The binder covers a largely hydrophobic surface of the target, a SAF domain protein from Tissierellia. An exposed β-strand runs through this surface, flanked by helices rich in methionine and leucine. A strand of the 82-residue minibinder pairs with it, while a binder helix lies across the neighboring side chains. All structures and outcomes here are computed, and none rests on a binding measurement.

Target sequence: MLTMNGKLNELAEQGKYIKVAIVGAGKMGKGLINQMSRIKGMSPSLVVNRNIEKAVDAFLSAGIGQEDIVISNSLNKINYYLEKGKYIASEGYGHSNKG

Starting binder: MTLYEAMRRLDEASREREVAVVFPIPDGEDYLPGPEAEELALLAADIAFAIRDGEDFDEPLRRFARRMRELFPEYAEEWEED

The predicted pose of the binder on its target:
Amino acid sequence: MLTMNGKLNELAEQGKYIKVAIVGAGKMGKGLINQMSRIKGMSPSLVVNRNIEKAVDAFLSAGIGQEDIVISNSLNKINYYLEKGKYIASEGYGHSNKG
Amino acid sequence: MTLYEAMRRLDEASREREVAVVFPIPDGEDYLPGPEAEELALLAADIAFAIRDGEDFDEPLRRFARRMRELFPEYAEEWEED
């Protein structure tokens, strides 16, 4: 029986990650994002915040370089860059009144 | 929005494929200490694994929600357990 740490370690040994999206880049969200970036087998790959600068800052504060951060509000682009291993900062990908 | 509604939307997002499990975090000024942040991160991972494996994630979601309410009491009023 694998514990959660055991499952995460198994992914990390394969060079893989469980990818997580965080909605909210305030002080609480930044703390969680920073901790997730330090857990082997886990990646805070998407951060959503109405203030886009806070979303980008959350990644920077976690030690992620600007060249690895993509800003996008498009679900298709977000999914594309998630597969490329990028970190996406977004104001919201459900921001569509064109429906 | 209740916690239930937010997490139902997380399920919908997972069905769109390629989107990581979404966790709504309050935009508050409260400090989240490292050990508590690690605990929340592991609870979030439990949900994410369940979604990846196509399994029921209601139980791990409830554990995450309960812990969030405990850690952020001023936010607890906005999380309802139906």

Each candidate is built on the current lead, the best design so far, and compared with it. Replacements always refer to the binder.

The first candidate, S14->L + V19->I + Y31->E + E38->R, is favored by the calculation. In the binder's second helix, L14 reaches target L75 and Y93, where serine had no lasting contact. Loop residue 19, which only grazed target L82, now lies against it and target K19, V20 and A21. Positions 31 and 38 keep their contacts, and binder E18 gains a salt bridge to target K19. Added hydrophobic burial is a likely cause, though no replacement is isolated. This becomes the current lead.

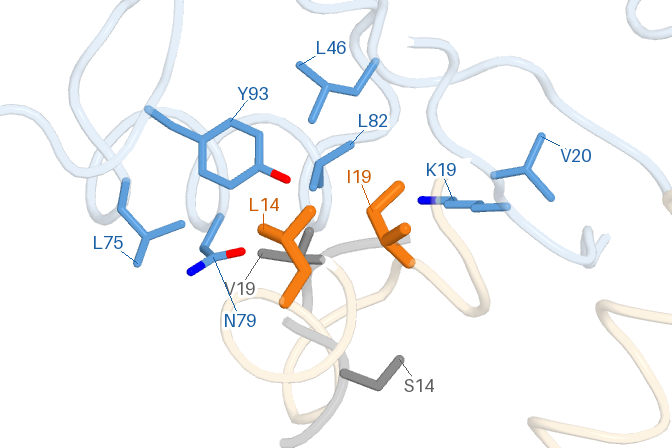
V19->I and S14->L near target K19, V20, L75, L82 and Y93, with old side chains gray, new ones orange and target residues blue. The close-ups each come from a single predicted structure, whose polar contacts are dashed; a bond that most other predictions lack is treated as absent in the text.

With A20->R + L32->A, predicted affinity decreases sharply, and the binder cannot be placed reliably. In the lead, loop residue A20 touches target I18 and makes a backbone hydrogen bond to target K19, while binder L32 rests on target M28 and L32. Arginine may crowd the first site, or alanine may leave the second underfilled.

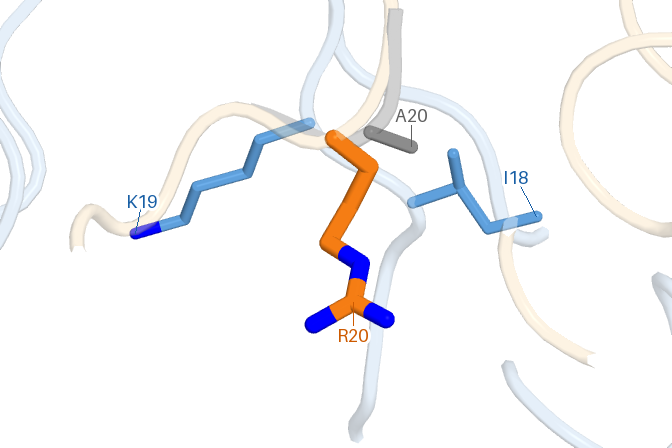
A20->R beside target I18 and K19.

E31->P + R38->E comes out behind in the prediction. Loop position 31 only brushes target K27 either way, while glutamate at 38, in the third helix, loses most of arginine's contact with target Q35. That loss, or proline's constraint on the loop, could be responsible.

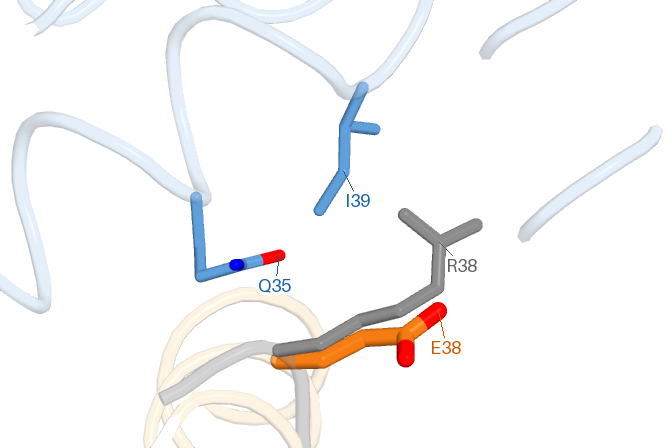
R38->E near target Q35 and I39.

F23->L + L42->M is predicted to strengthen binding. On the binder's strand, L23 keeps the backbone hydrogen bonds to target A21 and V23 and the contact with target V20, but gives up target I22 and M36. Helix residue M42 stays on target M4 and trades target I39 for L8. Some contacts elsewhere also vanish, so the gain may reflect a better fit of less bulky or more flexible side chains. Both replacements enter the current lead.

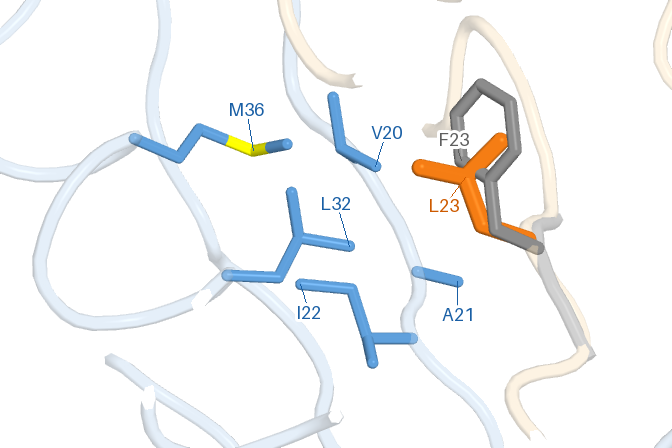
F23->L among target V20, A21, I22, L32 and M36.

For I25->L + F72->Y, predicted affinity is essentially unchanged. L25, just past the strand, keeps its backbone bond to target V23, still touches target M28 and L32, and adds target I22. Loop residue 72 meets target M28 with either ring. These conservative changes appear tolerated, but are not carried forward.

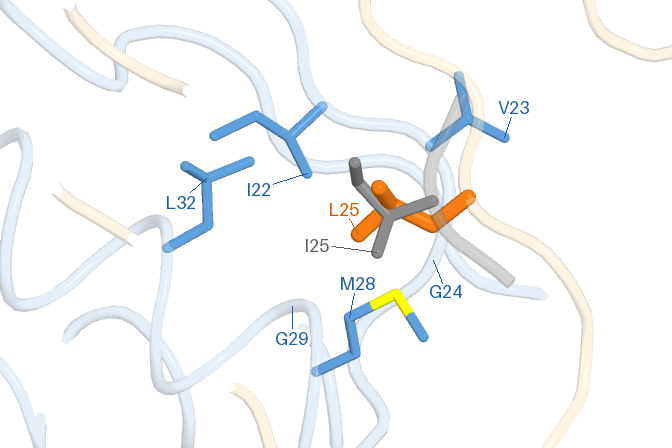
I25->L near target I22, V23, M28 and L32.

The calculation strongly disfavors R17->K + V21->A + V22->I + L32->H, and finds no dependable arrangement of the complex. Binder R17 had only slight contact with target N79, but the strand valines lay against target V20 and A21. Alanine is a poorer strand former than valine, and histidine brings polarity to the patch at target M28 and L32; either could matter.

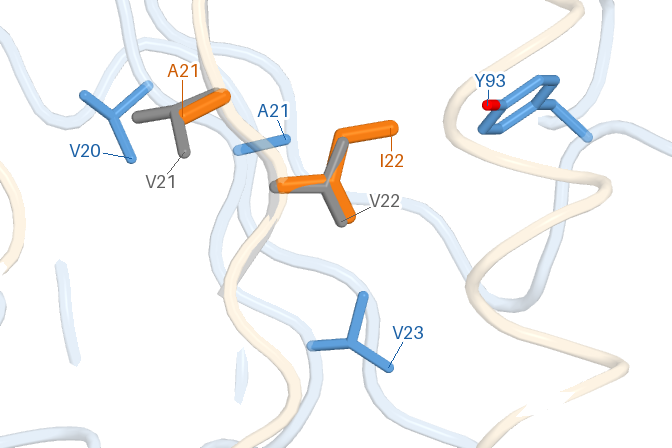
V21->A and V22->I near target V20, A21, V23 and Y93.

R17->A + A20->L + V21->R + F72->I comes out far behind in the prediction. The backbone bonds from positions 20 and 21 survive, and positions 17 and 72 keep their partners. However, R21 loses valine's contact with target V20, and binder E18 loses its salt bridge to target K19. A long, charged side chain probably suits this nonpolar strand position poorly, though the other replacements may contribute.

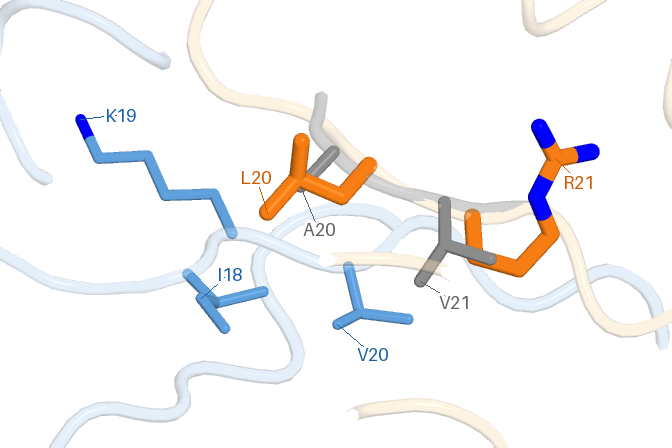
A20->L and V21->R beside target I18, K19 and V20.

Predicted affinity decreases with P26->S + R38->N. Loop residue 26 still touches target M28, and N38 exchanges arginine's contact with target I39 for a hydrogen bond to target Q35. Binder E29 even gains a salt bridge to target K54. The contacts do not clearly explain the result, although exposed polar bonds often add little because water competes for them.

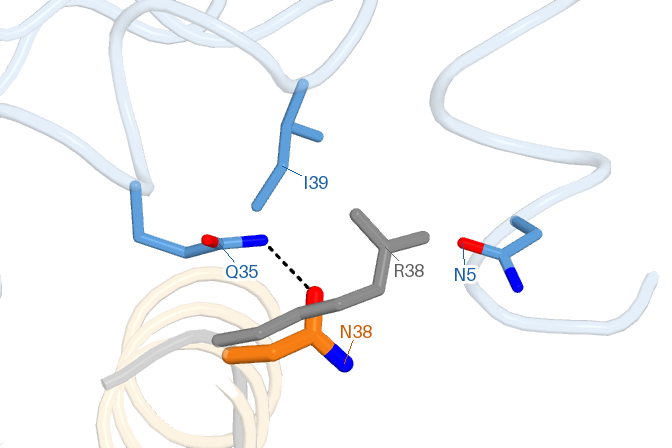
R38->N near target N5, Q35 and I39.

L23->G + L32->V + A37->K + L40->F is disfavored by the calculation. Glycine loses leucine's contact with target V20 and its backbone bonds to target A21 and V23, while V32 keeps leucine's partners. In the third helix, K37 extends from target Q35 to G31 and L32, and F40 meets target L32 more fully. These gains apparently cannot offset the disrupted strand pairing and the loss of binder E18's salt bridge.

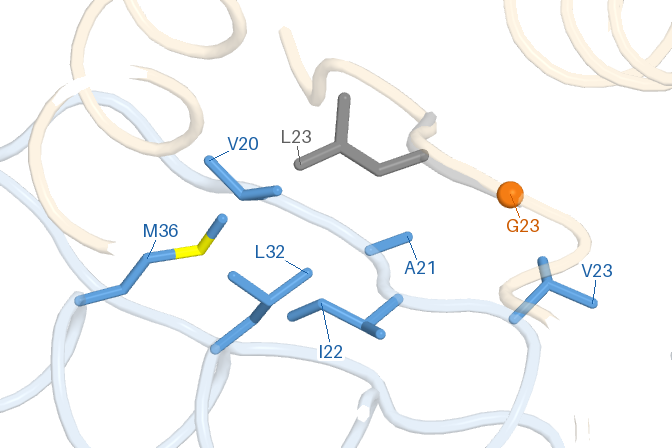
L23->G among target V20, A21, I22, V23, L32 and M36.

I19->S + A37->M is predicted to weaken binding greatly. Isoleucine sat among target K19, A21, L46 and L82, whereas serine just grazes K19, and neighboring binder E18 loses its contacts too. M37 reaches beyond target Q35 to M28, G31 and L32. Emptying the hydrophobic site at 19 seems to cost more than that extra reach provides.

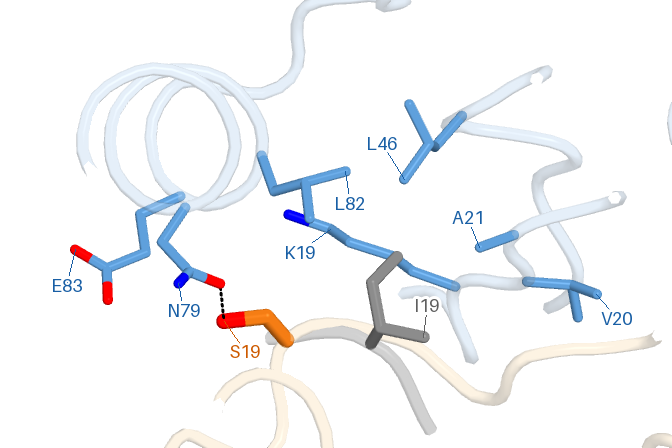
I19->S near target K19, A21, L46, L82 and E83.

The candidate E18->D + I19->D comes out behind in the prediction. The shorter D18 has no lasting contact, where glutamate paired with target K19 and touched target L82 and E83. D19 takes over the salt bridge, but abandons isoleucine's hydrophobic partners and sits near the like charge of target E83. An ion pair seems a poor substitute for burial here.

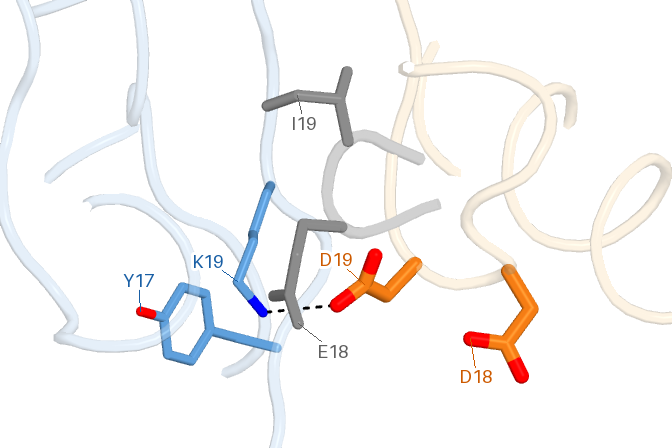
I19->D and E18->D near target Y17 and K19, with the old binder laid onto the new pose.

Predicted affinity increases with L23->I + A45->G. I23 makes the same backbone bonds as leucine and the same contact with target V20. In the third helix, G45 only skims target M4 and M42, where alanine rested on M42. Binder R52 regains target I18, while binder D46 leaves target M4. The contacts offer no clear explanation; β-branched isoleucine may steady the strand, or glycine may let the helix settle differently. This candidate is now the current lead.

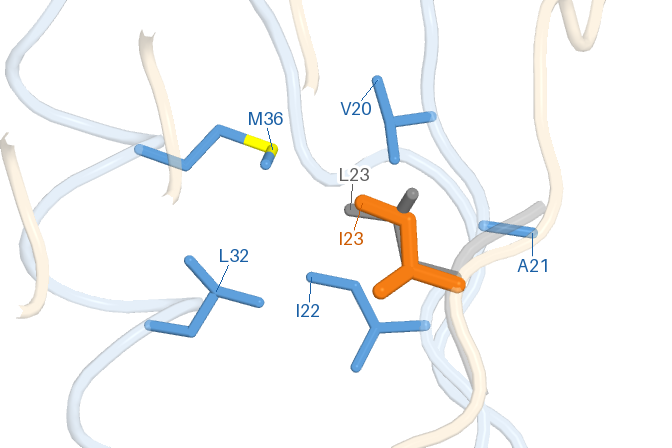
L23->I among target V20, A21, I22, L32 and M36.

I23->A + R52->P is heavily disfavored by the calculation, leaving the binder's position uncertain. Alanine removes most of the strand side chain that met target V20. Proline replaces a contact with target I18 and probably distorts the third helix, since it cannot donate a backbone hydrogen bond. An earlier candidate with glycine at 23 still docked, which casts suspicion on the proline.

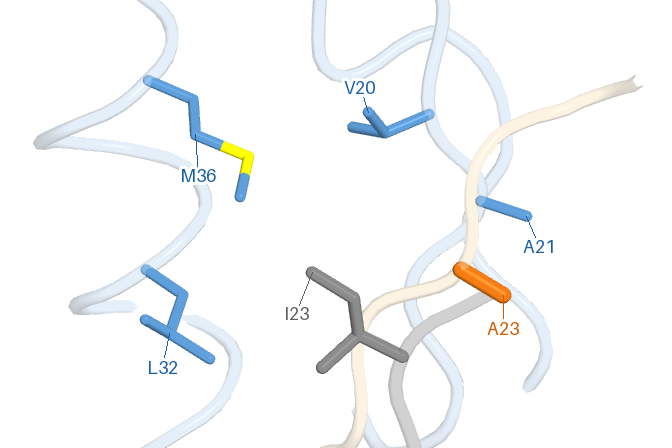
I23->A near target V20, A21, L32 and M36.

With L32->R + R38->L + L40->V + R52->K, the design falls far behind in the prediction, and no trustworthy complex emerges. The replacements put a charge where the binder met target M28 and L32, and remove the arginine lying along target Q35 and I39. They also alter helix contacts with target L32 and I18. The charge on a nonpolar patch is a plausible cause, but is not tested alone.

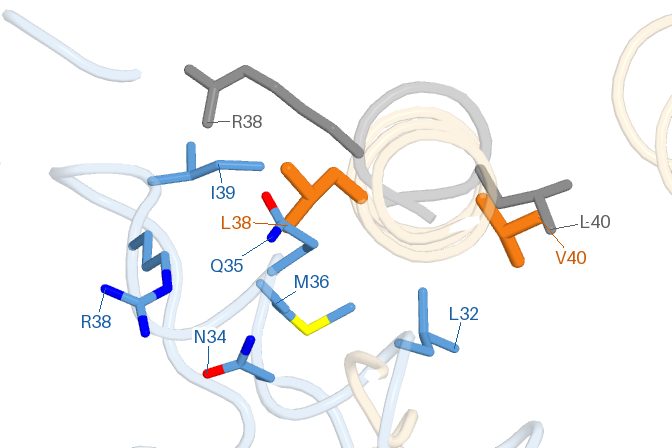
R38->L and L40->V near target L32, Q35, M36 and I39, with the variant laid onto the earlier design's pose.

A large drop in predicted affinity follows P26->L + F49->N, with no well-defined binding mode. In the lead, P26 touches target M28, and the ring of F49, on the third helix, nestles among target M4, K7, L8, L11 and I18. Small, polar asparagine is unlikely to fill that pocket, and losing proline may also loosen the loop.

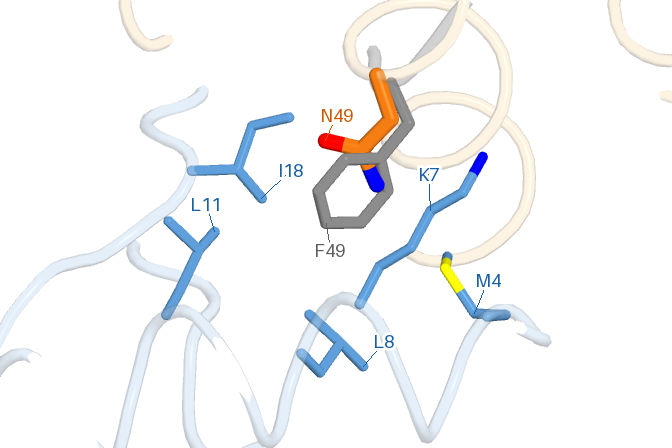
F49->N among target M4, K7, L8, L11 and I18, with the variant laid onto the earlier design's pose.

R38->I + M68->I is predicted to weaken binding severely, and the docking is again unreliable. Binder R38 lay along target Q35 and I39, while M68, in the fourth helix, only grazed target M28. Both positions are helical, where β-branched isoleucine is less comfortable, so the damage may lie partly in the binder's own fold.

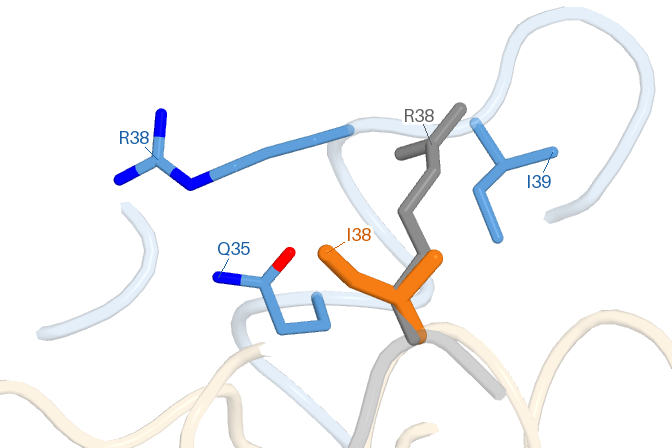
R38->I near target Q35, R38 and I39, with the variant laid onto the earlier design's pose.

The calculation disfavors D11->M + G34->A. Loop residue D11 was hydrogen-bonded to target Y93; methionine makes no lasting contact, and binder L14 loses Y93 as well. A34, in the third helix, meets target Q35 more fully than glycine did, apparently too little to compensate.

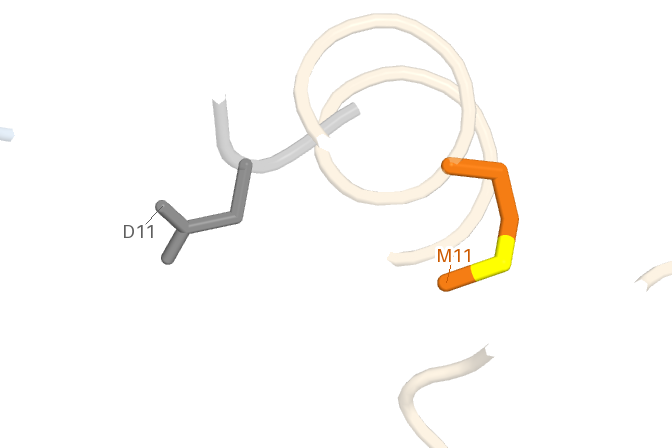
D11->M, with the old binder laid onto the new pose and no target residue close enough to be drawn.

D11->I + V22->H comes out behind in the prediction. Isoleucine also forfeits aspartate's bond to target Y93. On the strand, H22 keeps valine's contact with target A21 and forms its own hydrogen bond to Y93, but binder L14, A20 and V21 lose nonpolar contacts. Both candidates lacking D11 suggest that it helps hold this edge of the interface.

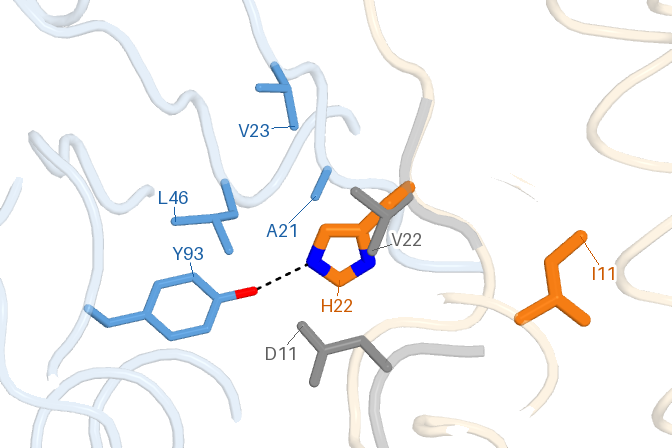
V22->H and D11->I near target A21, V23, L46 and Y93.

The best design overall is therefore the lead established by L23->I + A45->G. Relative to the start, it carries S14->L + V19->I + F23->I + Y31->E + E38->R + L42->M + A45->G. It comes out far ahead in the prediction, with a confidently modelled interface.

Final binder: MTLYEAMRRLDEALREREIAVVIPIPDGEDELPGPEARELAMLAGDIAFAIRDGEDFDEPLRRFARRMRELFPEYAEEWEED

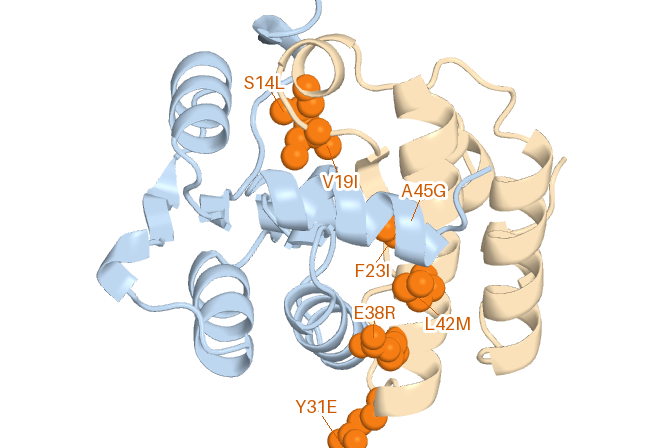
The whole final complex, with the target pale blue, the binder pale orange and side chains that differ from the start as orange spheres.

Because replacements always came in groups, preferences at single positions remain inferences. The predictions favor a binder whose residues 20 to 25 form backbone hydrogen bonds with target K19, A21 and V23, with valine at 21 and isoleucine or leucine at 23 against target V20. Around that strand they favor hydrophobic side chains: leucine at 14 for target L75 and Y93, isoleucine at 19 for target L82, leucine at 32 for target M28 and L32, methionine at 42 for target M4 and L8, and phenylalanine at 49 for the pocket lined by target L8, L11 and I18.

At the rim, the predictions favor aspartate at 11 for target Y93, glutamate at 18 for target K19, proline at 26 against target M28, and arginine at 38 along target Q35 and I39. They count against small or polar residues at the hydrophobic sites, charges at 19, 21 or 32, glycine in the pairing strand and proline in the third helix. Extra contacts at the edge are not predicted to make up for disturbing this core.